# Side-chain swaps in a nanobody against a medusavirus dual specificity phosphatase

The target is the dual specificity phosphatase of Acanthamoeba castellanii medusavirus.

Target sequence: MADCIADLVAPGLYLGNIKALAALVSCESEEQSSWCVVSVLDDIDRHGLQMPRYVHGHHHITIRDAPGDDLSRHFAHAHEFIKKSLEQDKTVLVHCMAGISRSASIVAAHLMLERKIGRDEALAIVKRARPIAGPNHGFRKQLKELEGLIFAK

Starting nanobody, numbered sequentially along the chain: QVQLQESGGGLVQPGGSLRLSCAASGLTSKVYVMSWYRQAPGKERELVATTFSTLPLIQYADSVKGRFTISRDNAKNTVSLQMNSLKPEDTAVYYCNLELLRLLTSTQYWGQGTQVTVSS

All structures and outcomes here are computed predictions, not laboratory measurements.

## L57P and E99D

The first mutant makes two swaps in the starting design, which serves as the initial reference. Binder L57 in CDR2 rests on target I18, L49 and M97, while binder E99 in CDR3 forms a salt bridge with target K19.

Computed against the reference, the pair is negative for binding and is dropped. D99 keeps the salt bridge, but P57 reaches only target L49. Lost hydrophobic coverage is a plausible cause, although neither swap is tested alone.

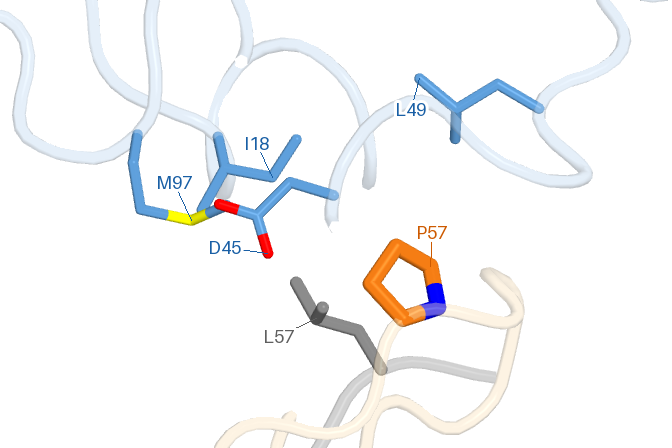
L57P beside target I18, D45, L49 and M97, with the old side chain in gray, the new one in orange and target residues in blue. In every panel, a dashed line is a polar contact in that particular model; the description keeps to bonds found in a majority of the models.

## V33F and L101I

Binder V33 in CDR1 only grazes target K19, and binder L101 in CDR3 lies against the same lysine.

This mutant should bind far less avidly than the reference and is discarded. No reliable bound arrangement emerges, so contacts cannot explain the result. Either the bulky ring at 33 or the shifted branch point at 101 could be responsible.

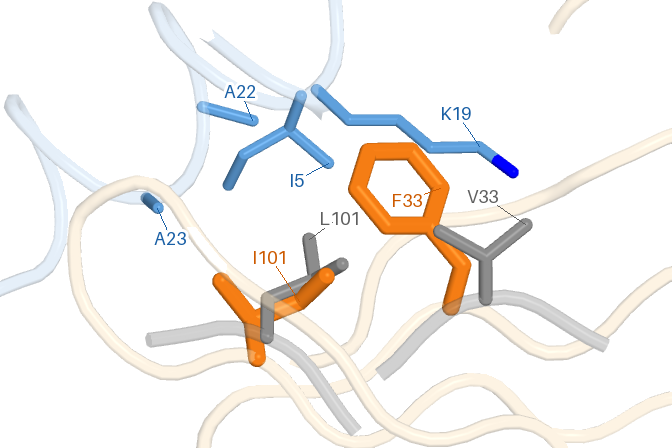
L101I and V33F with target I5, K19, A22 and A23.

## V31T and L104P

Binder V31 in CDR1 touches target S26. Binder L104 in CDR3 leans on target Y14 and makes a backbone hydrogen bond with target A6.

Our model estimates that the pair boosts binding, and this mutant becomes the reference. T31 adds a hydrogen bond to target S26, while P104 pairs backbone to backbone with both target I5 and A6. Binder L103 also gains target I5 and A20. A hydroxyl partner for the serine and a stiffer CDR3 may both help, but their contributions cannot be separated.

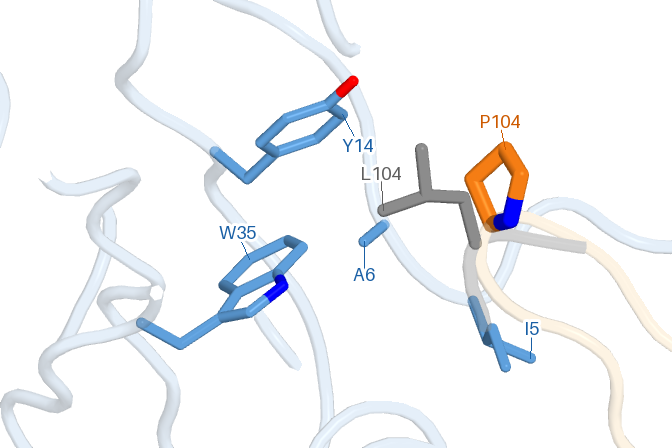
L104P with target I5, A6, Y14 and W35.

## F52Y

Binder F52 in CDR2 covers I18, K19 and A22 on a target helix.

The computed effect of tyrosine is negative for binding, so phenylalanine stays. Y52 retains only target I18. The added hydroxyl probably fits poorly against this largely nonpolar patch and displaces the ring.

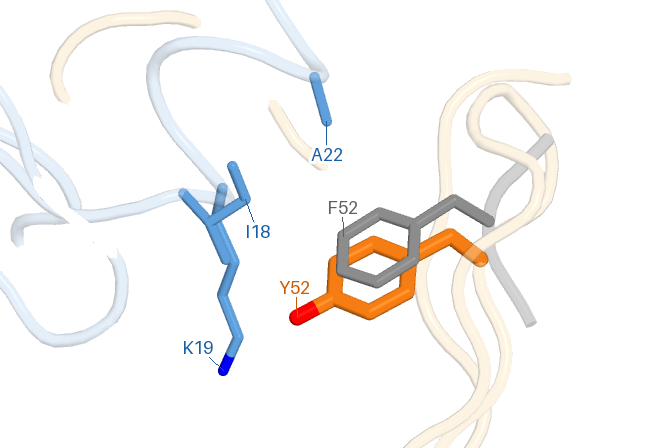
F52Y with target I18, K19 and A22.

## F52W and L103I

Binder F52 again starts on target I18, K19 and A22. Binder L103 in CDR3 sits among target I5, A20 and W35.

The double mutant is expected to bind much less avidly than the reference and is set aside. W52 keeps the same partners, and I103 meets target A6, A20, L24 and W35. However, binder T54 loses its hydrogen bond to the target A22 backbone, and binder L55 leaves target I18. The larger indole may push CDR2 out of place, though I103 could share the blame.

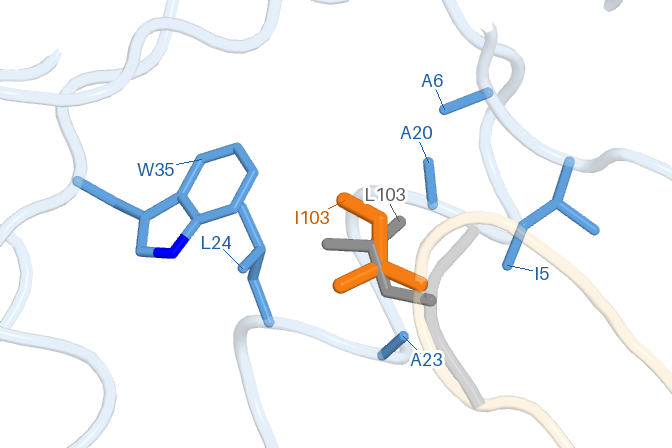
L103I with target I5, A6, A20, A23, L24 and W35.

## L103Y

This swap replaces only binder L103, the leucine contacting target I5, A20 and W35.

The model estimates that tyrosine strengthens binding, making this mutant the new reference. Y103 spans target A6, Y14, A20, A23, L24 and W35. These residues line a hydrophobic pocket between helix and strands, which an aromatic ring appears to fill more completely than leucine does.

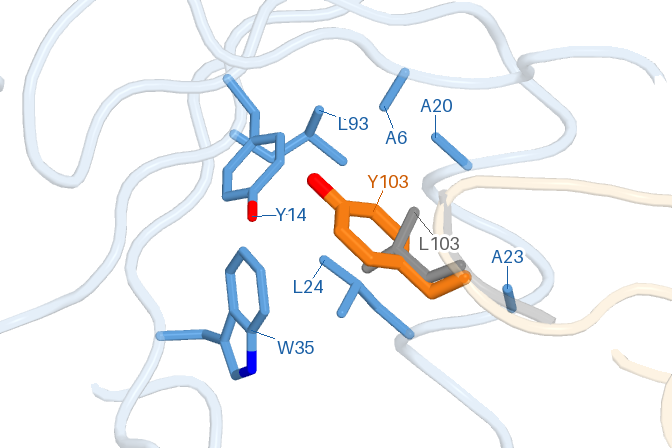
L103Y with target A6, Y14, A20, A23, L24, W35 and L93.

## P104V

Binder P104 touches target A6 and makes backbone hydrogen bonds with target I5 and A6.

In the computed comparison, valine is strongly negative for binding, and proline is retained. V104 preserves those bonds and adds target Y14, but neighboring binder Y103 loses target A6, Y14 and A20. Proline's constrained backbone may therefore serve mainly to seat the adjacent ring in its pocket.

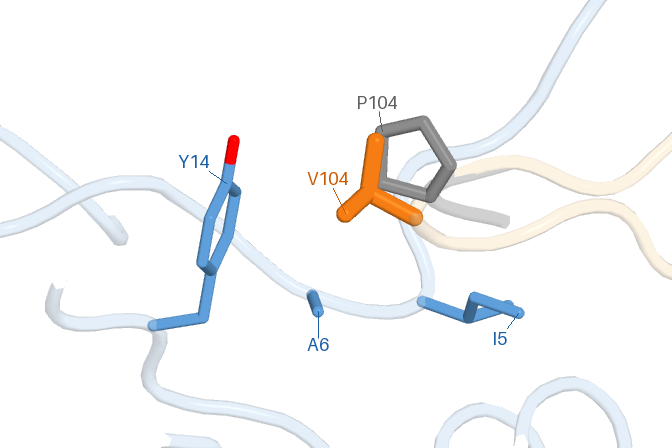
P104V with target I5, A6 and Y14.

## L55I and Y103F

Binder L55 in CDR2 lies along target I18, L21, A22 and V25. Binder Y103 occupies the pocket bordered by target Y14, L24 and W35.

With both swaps, the binder should bind more avidly than the reference, which it replaces. I55 contacts target I18, A22 and L49. F103 keeps all of tyrosine's partners and adds target L93, while binder F52 regains target K19. Removing a hydroxyl from a greasy pocket is a reasonable explanation, but the gain belongs to the pair.

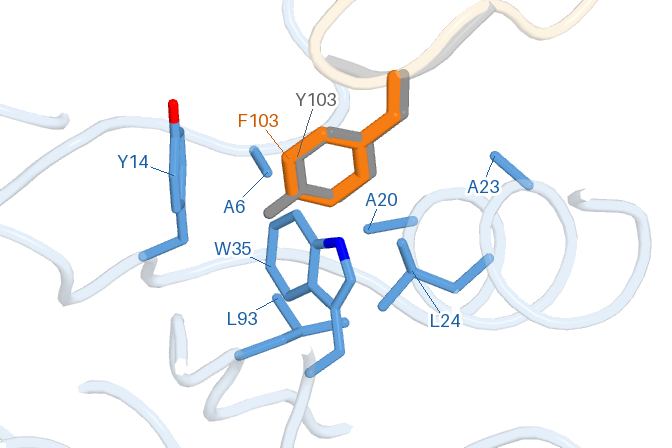
Y103F with target A6, Y14, A20, A23, L24, W35 and L93.

## Y32N and T54V

Binder Y32 in CDR1 has no persistent contact with the target. Binder T54 in CDR2 touches target S26 and hydrogen bonds to the backbone of target A22.

Our model estimates that these swaps leave binding essentially unchanged, and neither is kept. N32 likewise finds no stable partner. V54 gives up the hydrogen bond but rests on target A22 and S26, so nonpolar contact may offset the loss.

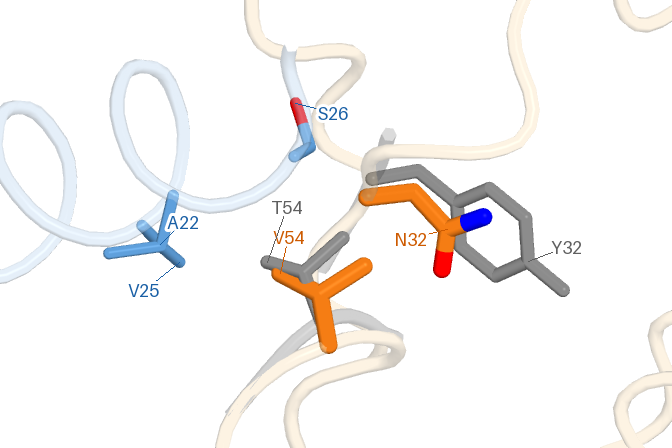
T54V and Y32N with target A22, V25 and S26.

## L57R and T105I

Binder L57 contacts target I18 and M97. Binder T105 in CDR3 lies along D3 and C4 in a target strand.

Computed against the reference, this combination is negative for binding and is rejected. R57 gains a salt bridge with target D45 but loses target I18, while I105 keeps threonine's partners. As with L57P, a mutant that gives up this I18 contact fares worse, suggesting that an ion pair is a poor substitute. A penalty from I105 remains possible.

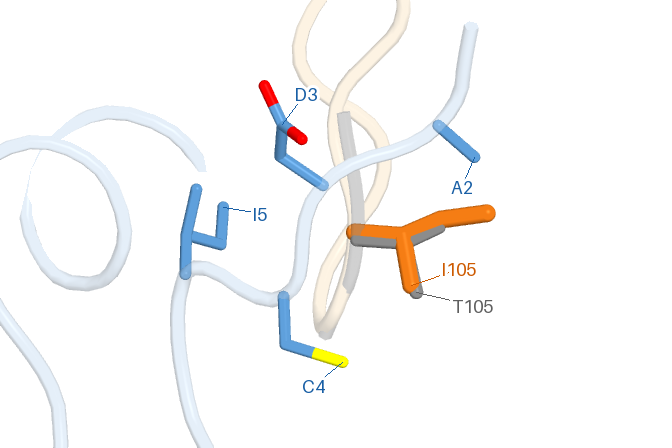
T105I with target A2, D3, C4 and I5.

## L101F

Binder L101 sits against K19, A22 and A23 of the target helix.

The phenylalanine mutant should bind far less avidly than the reference, so leucine remains. F101 keeps these partners and adds target I5, yet binder F103 no longer reaches target L93. The extra bulk may lift the nearby ring from the depth of its pocket.

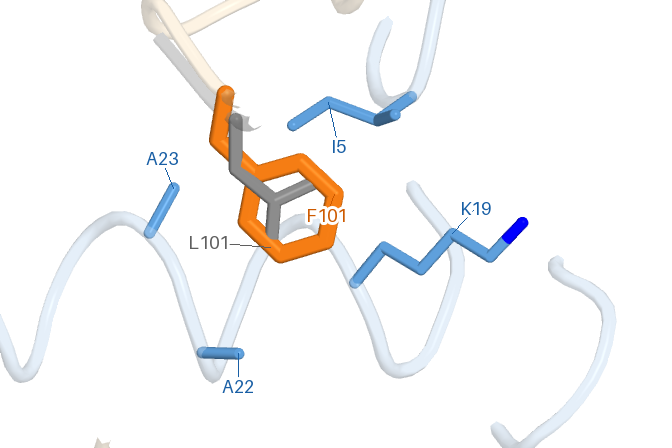
L101F with target I5, K19, A22 and A23.

## Q108N

Binder Q108 in CDR3 hydrogen bonds to target D3.

The model estimates that asparagine does not appreciably change binding, and the reference stands. N108 also bonds to target D3, so either amide length seems adequate here.

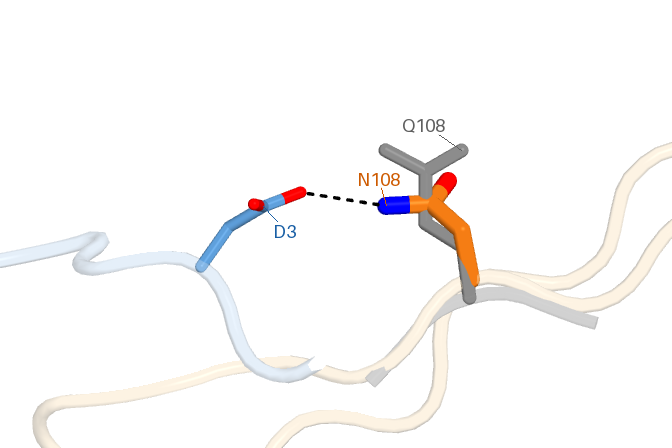
Q108N with target D3.

## L101Y and P104M

Binder L101 contacts target K19, A22 and A23, while binder P104 pairs with the backbone of target I5 and A6.

The computed outcome is sharply negative for binding, and both swaps are dropped. Y101 adds target I5, but M104 loses the backbone hydrogen bonds. Binder F103 also leaves target L24, and binder F52 leaves target A22. Crowding at 101 and flexibility at 104 could each contribute, consistent with L101F and P104V.

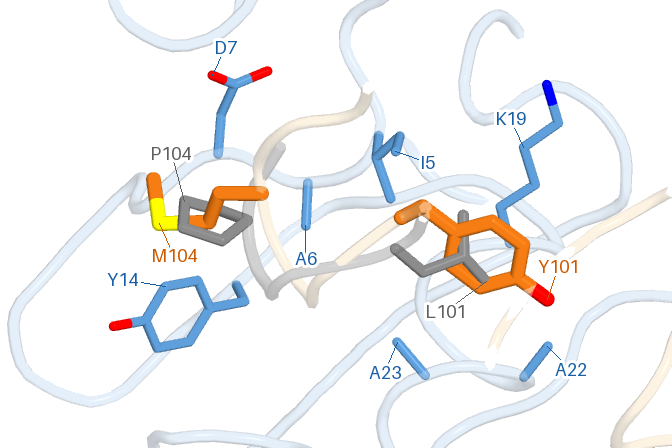
P104M and L101Y with target I5, A6, D7, Y14, K19, A22 and A23.

## V33Y

Binder V33 makes only marginal contact with target K19.

With tyrosine here, the binder is predicted to bind much less avidly than the reference, so valine stays. Y33 does lie against target K19, but binder F52 loses both that lysine and target I18. The hydrogen bond to target S26 also passes from binder T31 to binder T54. The ring probably competes with F52 for space, which could explain the V33F mutant too.

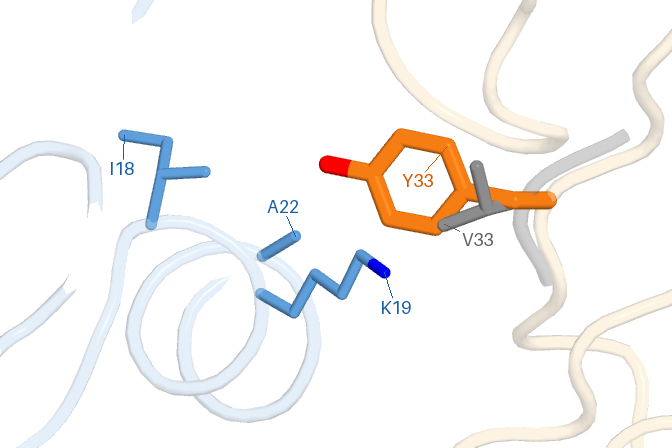
V33Y with target I18, K19 and A22.

## T54V

Binder T54, which bonds to the target A22 backbone and touches target S26, is now swapped on its own.

Our model estimates that valine leaves binding about the same, and threonine is kept. V54 contacts only target A22. In agreement with the earlier double mutant, the hydrogen bond appears dispensable when a side chain of similar shape takes its place.

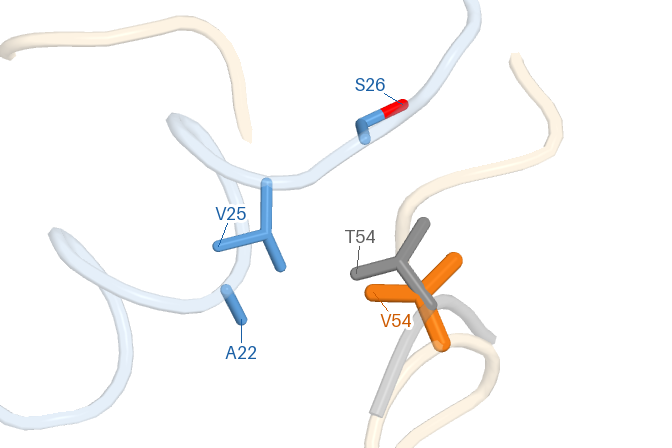
T54V with target A22, V25 and S26.

## S106L

Binder S106 in CDR3 makes a backbone hydrogen bond with target D3.

The computed result for leucine is flat for binding, and the swap is not adopted. L106 preserves the bond and adds side-chain contact with target D3 and I5. Binder E99 moves away from the like-charged target D3 but also packs less against target K19. These small changes may cancel.

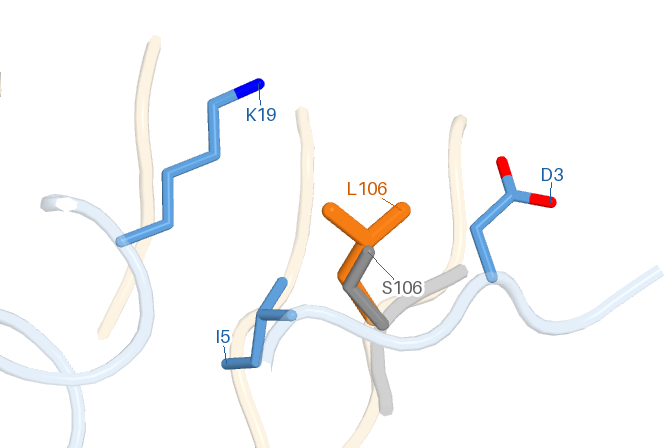
S106L with target D3, I5 and K19.

## Final design

The best design carries V31T, L55I, L103F and L104P. It is predicted to bind far better than the starting nanobody, with a confidently modelled interface.

Final sequence: QVQLQESGGGLVQPGGSLRLSCAASGLTSKTYVMSWYRQAPGKERELVATTFSTIPLIQYADSVKGRFTISRDNAKNTVSLQMNSLKPEDTAVYYCNLELLRFPTSTQYWGQGTQVTVSS

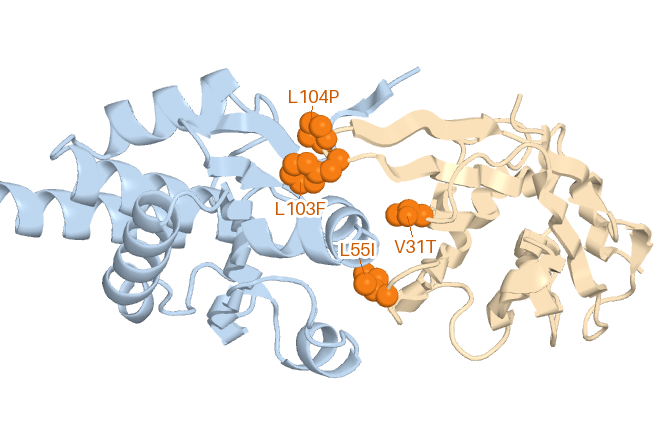
The whole final complex, with the target in pale blue, the binder in pale orange and side chains that differ from the start as orange spheres.

## What this target wants from a binder

The predictions favor an aromatic ring at binder 103, with phenylalanine in the best design, filling the pocket around target Y14, L24, W35 and L93. They favor proline at binder 104, where CDR3 begins its backbone pairing with the target segment from A6 to D3.

Along the target helix, the preferred binder residues are phenylalanine at 52 and leucine at 101. The best design also has aliphatic side chains at 55 and 57 over target I18, an acid at 99 facing target K19, and threonine at 31 bonding to target S26, although none of these is tested alone. Binder positions 32, 54, 106 and 108 tolerate the swaps tried.

The predictions argue against aromatic rings at binder 33 or 101, tyrosine at 52 and replacement of proline 104. Less directly, they disfavor tryptophan at 52 and proline or arginine at 57. An added contact tends not to pay when it disturbs the rings at binder 52 or 103.